Researcher: The target is a PadR family transcriptional regulator from Eubacteriales, and the starting binder is an antibody Fv, with heavy chain HC and light chain LC.
Target sequence: MANPKYGRHLPAFILLFLTKGSTYGSALLNRMKEEMPYNFSDGPAVYRALNELEKEEAVIAQWDTSAKGAAKKCYTITDKGMMMLTEFRKELDQLKKNMEYFLSEFDKIEDREENQ
Starting binder: VH: DVQLQESGPSLVKPSQTLSLTCSVTGDSITSDFWSWIRKFPGNRLEYMGYVLEDGVTLYNPSLKSRISITRDTSKNQYYLDLNSVTTEDTATYYCANFGLDYWGQGTLVTVSA VL: DIVLTQSPATLSVTPGNSVSLSCRASQSVYLAFHWYQQKSHESPRLLIKYVNQLQSGIPSRFSGSGSGTDFTLSINSVETEDFGMYFCQQTNGLAYTFGGGTKLEIK
Structures and binding outcomes alike are computed here, and no assay has measured any of them. Residues are counted sequentially along each chain. The first change is HC glycine 99 to tyrosine, in CDR-H3. What does the glycine do beforehand?

Modeller: Gly99 only grazes the target's Asp79, at the start of a helix. With tyrosine there, the variant is predicted to bind more weakly, so the starting design remains the parent. Tyr99 does gain contact, lying against target Asp79 and Met83, and LC Tyr50 picks up a hydrogen bond to Asp79. The extra contacts evidently don't pay for themselves; perhaps a bulky ring is simply too large for a spot that glycine fills.

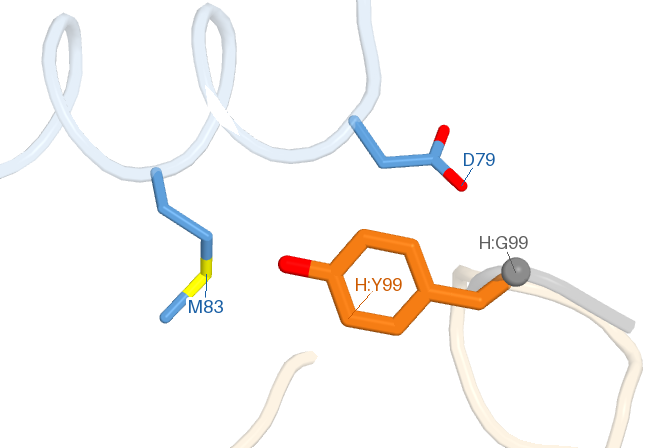
HC glycine 99 to tyrosine, with target Asp79 and Met83; the old side chain is gray, the new one orange and the target blue. Each close-up shows one of several predicted models, with close polar atoms joined by dashes; the text counts only contacts that most of the models share.

Researcher: Next is LC alanine 32 to serine, in CDR-L1. It is a small change in size, but it adds a hydroxyl.

Modeller: Ala32 sits at the margin, just reaching target Thr76 on a strand. The serine variant is disfavored by the calculation, and the parent stays as it was. Ser32 makes equally light contact with Thr76 and now Ser22. A likely reason is that the added polar group finds no useful partner there.

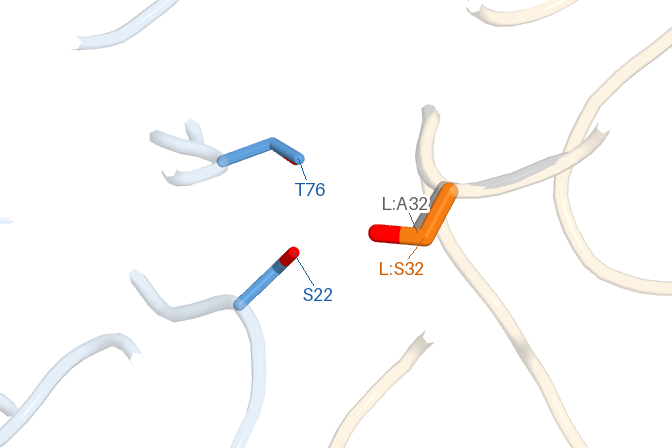
LC alanine 32 to serine, beside target Ser22 and Thr76.

Researcher: Two HC changes come together here: aspartate 32 to histidine in CDR-H1, and phenylalanine 98 to tyrosine in CDR-H3. What do the old residues touch?

Modeller: Asp32 has only a slight contact with target Met83, while Phe98 packs against Asp79 and Met82. The pair is predicted to bind more tightly, and this variant becomes the parent. Tyr98 keeps the packing on Asp79 and Met82, His32 has no lasting contact, and LC Tyr50 gains a hydrogen bond to Asp79. Tyrosine plausibly suits a site that is part greasy methionine and part charged aspartate, being aromatic and polar at once. Still, the two changes arrive together, so neither can claim the gain yet.

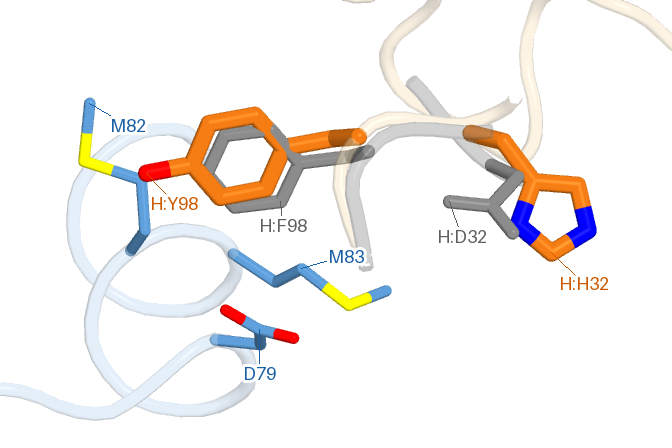
HC phenylalanine 98 to tyrosine and HC aspartate 32 to histidine, with target Asp79, Met82 and Met83.

Researcher: On that parent, HC tyrosine 50 to tryptophan, in CDR-H2. One aromatic replaces another, and the old one rests on target Met82.

Modeller: The tryptophan variant is favored by the calculation and is carried forward as the parent. Oddly, Trp50 shows no steady contact with the target, so even the Met82 packing goes. The contacts don't explain this gain.

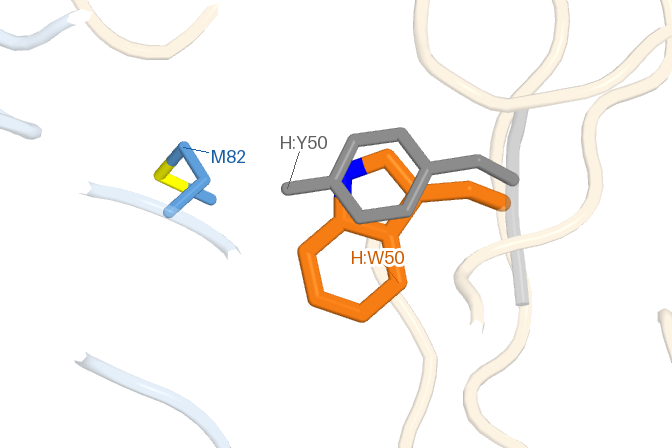
HC tyrosine 50 to tryptophan, near target Met82.

Researcher: Now another pair: HC glycine 99 to lysine, and LC lysine 49 to asparagine. The second is a framework residue, isn't it?

Modeller: Yes, and one with a job: Lys49 forms a salt bridge with target Asp79, which Gly99 barely meets. The double variant is predicted to bind far more weakly, and the parent is unchanged. The model settles on no reliable placement, so there are no new contacts to read. Asparagine has no charge with which to replace the salt bridge, which may contribute, but the pair can't be separated.

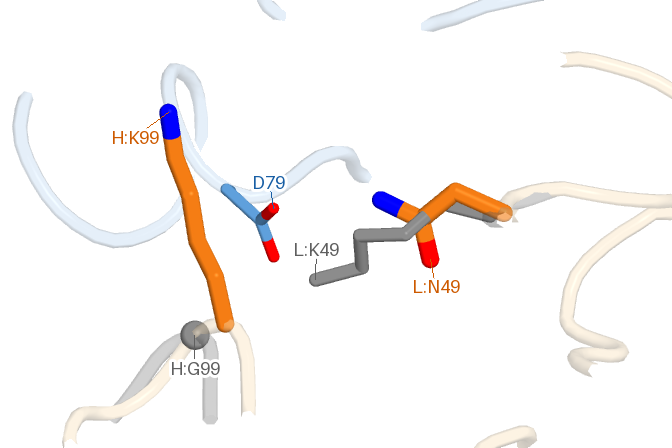
HC glycine 99 to lysine and LC lysine 49 to asparagine, around target Asp79.

Researcher: HC tyrosine 98 to arginine puts a positive charge near that same Asp79. What does the tyrosine contribute in this parent?

Modeller: It packs on target Met82. The arginine variant is predicted to bind much more weakly, so Tyr98 stays. The expected salt bridge with Asp79 does form, yet the Met82 packing disappears, along with LC Leu31's packing on Ala61 and LC Tyr50's hydrogen bond to the Asp79 side chain. One new ionic contact probably can't make up for a lost aromatic surface and disturbed neighbors.

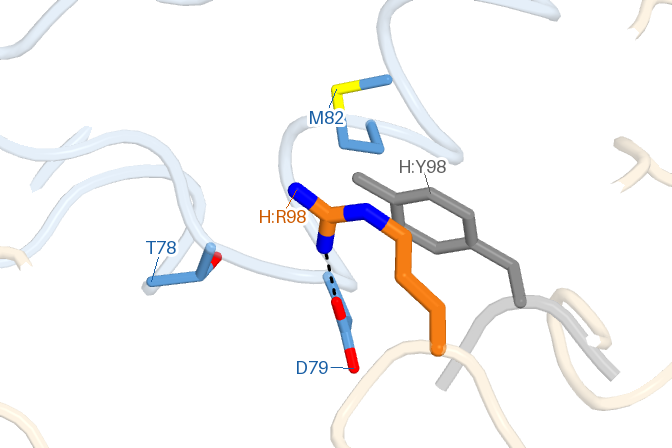
HC tyrosine 98 to arginine, with target Thr78, Asp79 and Met82.

Researcher: Then HC tyrosine 98 to isoleucine, together with LC tyrosine 50 to threonine in CDR-L2. That removes two aromatic rings at once.

Modeller: Tyr98 has its Met82 packing, and LC Tyr50 does more: it packs on target Ile60 and Thr78 and hydrogen-bonds to both the backbone and the side chain of Asp79. Without both rings, the variant is strongly disfavored by the calculation, and the parent holds. No dependable pose emerges, so the new residues' contacts are unknown. Smaller, non-aromatic side chains likely cover less of this surface, though how the loss divides between the two positions is open.

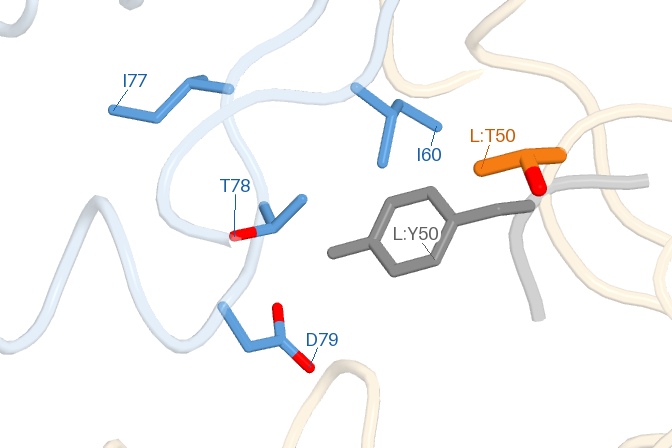
LC tyrosine 50 to threonine, with target Ile60, Ile77, Thr78 and Asp79.

Researcher: What about HC histidine 32 back to aspartate, alone this time? The histidine has only a light touch on target Met83.

Modeller: Predicted binding is about the same, and the parent keeps His32. Asp32 packs somewhat more fully on Met83, with no visible benefit. This bears on the earlier pair: if residue 32 matters so little, tyrosine 98 probably brought most of that gain. The inference is tentative, because Trp50 has joined the parent in between.

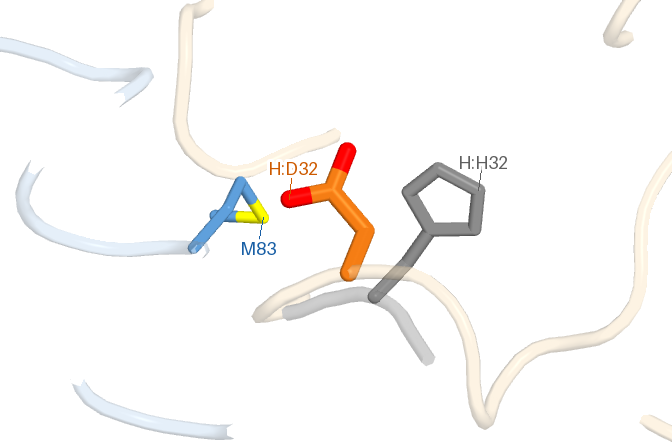
HC histidine 32 to aspartate, beside target Met83.

Researcher: LC glutamine 53 to threonine, also in CDR-L2. Does the glutamine reach anything?

Modeller: Only the edge of target Ile60. The threonine variant comes out level with the parent, which is kept. Thr53 has no lasting contact with the target, so the position seems too peripheral for this swap to matter.

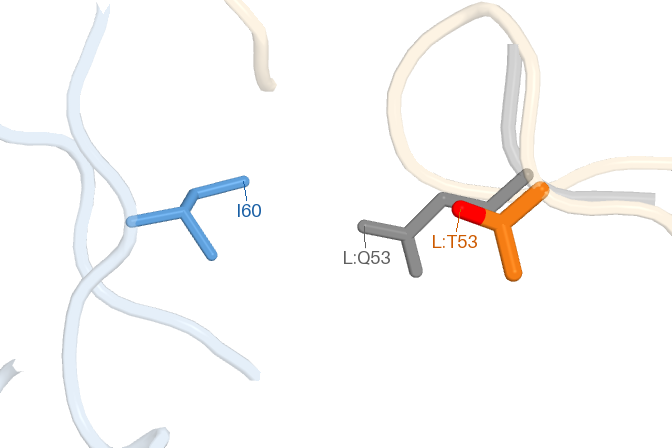
LC glutamine 53 to threonine, near target Ile60.

Researcher: HC aspartate 54 to lysine reverses a charge in CDR-H2. The aspartate holds a salt bridge with target Arg89, on the helix.

Modeller: The lysine variant is predicted to bind more tightly and becomes the parent. Lys54 itself has no steady contact. Instead, neighboring HC Glu53 switches its salt bridge from target Lys90 to Arg89 and packs there too. So Arg89 keeps an acidic partner, which may be why the reversal is tolerated; why it actually helps is less clear from the contacts.

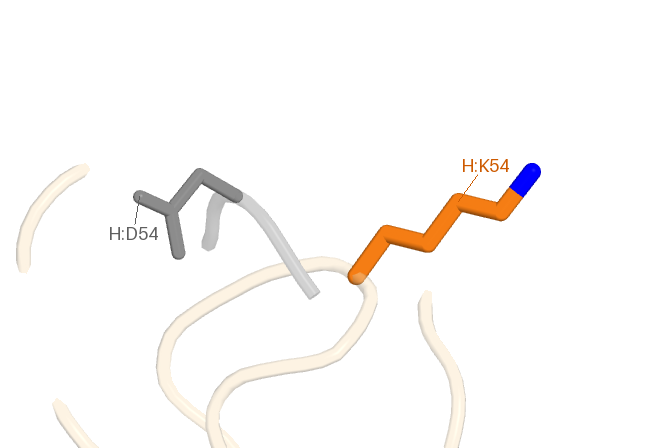
HC aspartate 54 to lysine, with the old binder laid onto the new pose and no target residue close enough to draw.

Researcher: LC leucine 94 to isoleucine, in CDR-L3. The two side chains have the same atoms, branched differently.

Modeller: Leu94 packs on target Lys20. The isoleucine variant is predicted to bind about as well as the parent, which stays in place. Ile94 leaves Lys20 and just meets Thr19. One greasy side chain for another of equal size appears to be an even trade here.

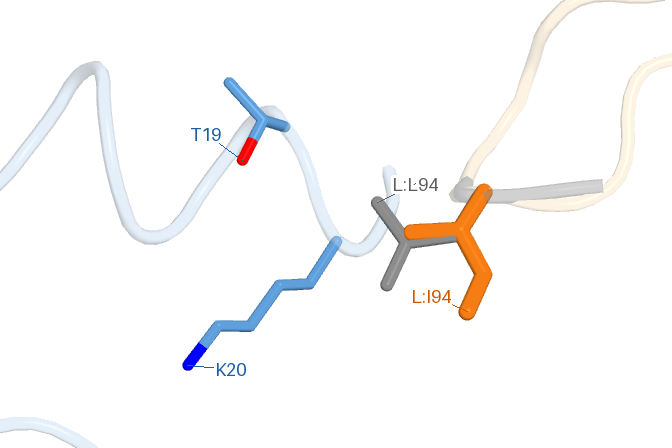
LC leucine 94 to isoleucine, with target Thr19 and Lys20.

Researcher: LC position 32 again, now alanine to glycine. That takes away the methyl group instead of adding a hydroxyl.

Modeller: And Ala32 still has just its slight contact with target Thr76. This variant, too, is predicted to bind more weakly, so the alanine remains in the parent. Gly32 touches Thr76 as lightly as before, so the contacts say little. With serine and glycine both disfavored, a small nonpolar side chain may simply fit best.

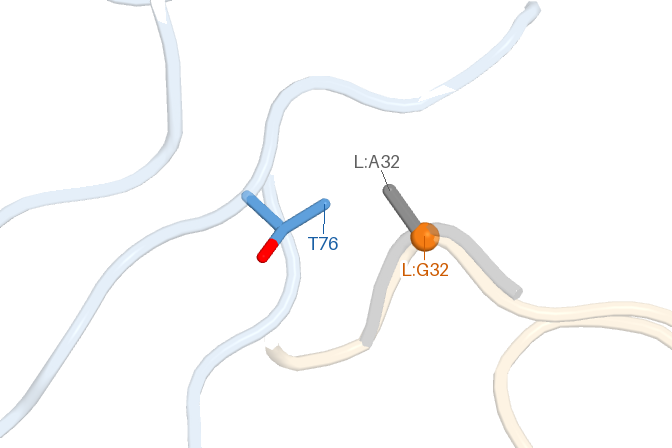
LC alanine 32 to glycine, beside target Thr76.

Researcher: A pair across the chains: HC glutamate 53 to glutamine, and LC asparagine 92 to threonine in CDR-L3.

Modeller: Glu53 carries the salt bridge and packing on target Arg89. Asn92 hydrogen-bonds to target Ser22, to its backbone and its side chain. With both changed, the variant is predicted to bind far more weakly, and the parent stands. The placement is too uncertain to read contacts from. Glutamine lacks the charge to pair with Arg89, a plausible part of the loss, but the share due to threonine 92 can't be told.

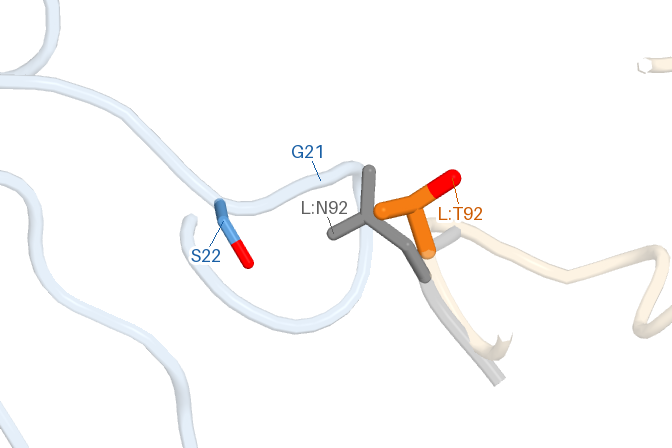
LC asparagine 92 to threonine, with target Gly21 and Ser22.

Researcher: LC leucine 31 to aspartate, in CDR-L1, on its own. What surrounds the leucine?

Modeller: Target Ile60, Ala61, Gln62 and Thr76, all on strands, and it packs on all four. The aspartate variant is heavily disfavored by the calculation; the parent keeps Leu31. No trustworthy pose comes back. A charged side chain is likely a poor replacement for a greasy one against a largely nonpolar patch.

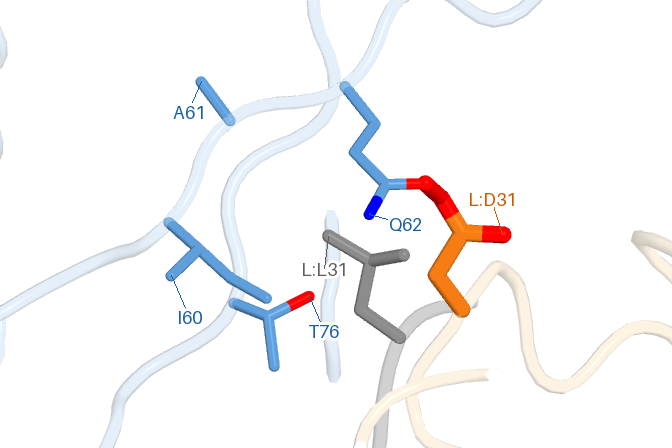
LC leucine 31 to aspartate, with target Ile60, Ala61, Gln62 and Thr76.

Researcher: HC phenylalanine 33 to histidine, in CDR-H1, alongside LC asparagine 92 to leucine.

Modeller: Phe33 packs on target Met82 and Thr86, and Asn92 has its hydrogen bonds to Ser22. The double variant is predicted to bind far more weakly, leaving the parent as it is. Again the pose can't be trusted. Leucine can't form side-chain hydrogen bonds and histidine is more polar than phenylalanine, so either could hurt; the pair doesn't say which does.

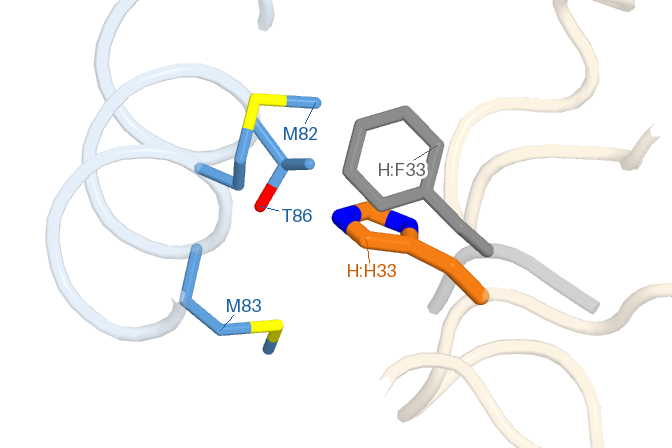
HC phenylalanine 33 to histidine, with the variant laid onto the parent's pose, near target Met82, Met83 and Thr86.

Researcher: And LC tyrosine 30 to glutamate, in CDR-L1? The tyrosine packs on target Ser22 and Cys74.

Modeller: The glutamate variant is predicted to bind more weakly, and the parent is retained. Glu30 still packs on the same two residues, so the contact list alone doesn't account for the drop. Losing the aromatic ring and adding a charge is the likely cause.

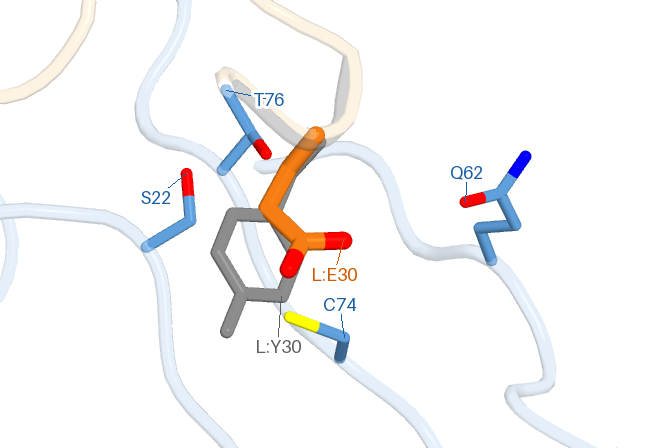
LC tyrosine 30 to glutamate, with target Ser22, Gln62, Cys74 and Thr76.

Researcher: So which design is the overall best?

Modeller: The parent that now stands, with four HC changes from the start: histidine 32, tryptophan 50, lysine 54 and tyrosine 98. It is predicted to bind far more tightly than the starting design.
Best design: VH: DVQLQESGPSLVKPSQTLSLTCSVTGDSITSHFWSWIRKFPGNRLEYMGWVLEKGVTLYNPSLKSRISITRDTSKNQYYLDLNSVTTEDTATYYCANYGLDYWGQGTLVTVSA VL: DIVLTQSPATLSVTPGNSVSLSCRASQSVYLAFHWYQQKSHESPRLLIKYVNQLQSGIPSRFSGSGSGTDFTLSINSVETEDFGMYFCQQTNGLAYTFGGGTKLEIK

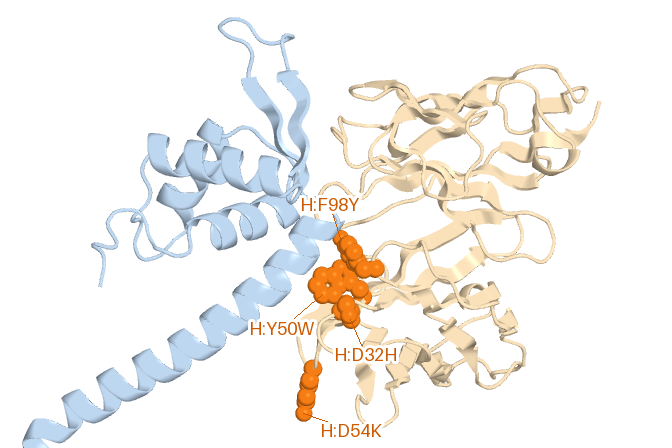
The whole complex, target pale blue and binder pale orange, with the side chains that differ from the start as orange spheres.

Researcher: What, then, does this target want from a binder?

Modeller: The predictions favor an aromatic, partly polar residue at HC 98, over target Asp79 and Met82. Tyrosine serves there; arginine is much worse despite its salt bridge. HC Phe33 adds greasy packing on Met82 and Thr86. On the light chain, Leu31 should stay nonpolar against the strands, Tyr30 should stay aromatic, and residue 32 is best left as alanine.

Charge matters at the edges. An acid at HC 53 suits Arg89, and LC Lys49 suits Asp79. LC Tyr50 combines packing with hydrogen bonds to Asp79, and LC Asn92 offers hydrogen bonds to Ser22. The case for HC 33 and 53 and LC 49, 50 and 92 rests on their contacts and on paired changes, so their separate worth is unproven.

The predictions advise against tyrosine at HC 99, and against trading packing for a lone charge. HC 32, LC 53 and LC 94 tolerate the swaps tried. Tryptophan at HC 50 and lysine at HC 54 are favored too, though their own contacts don't show why.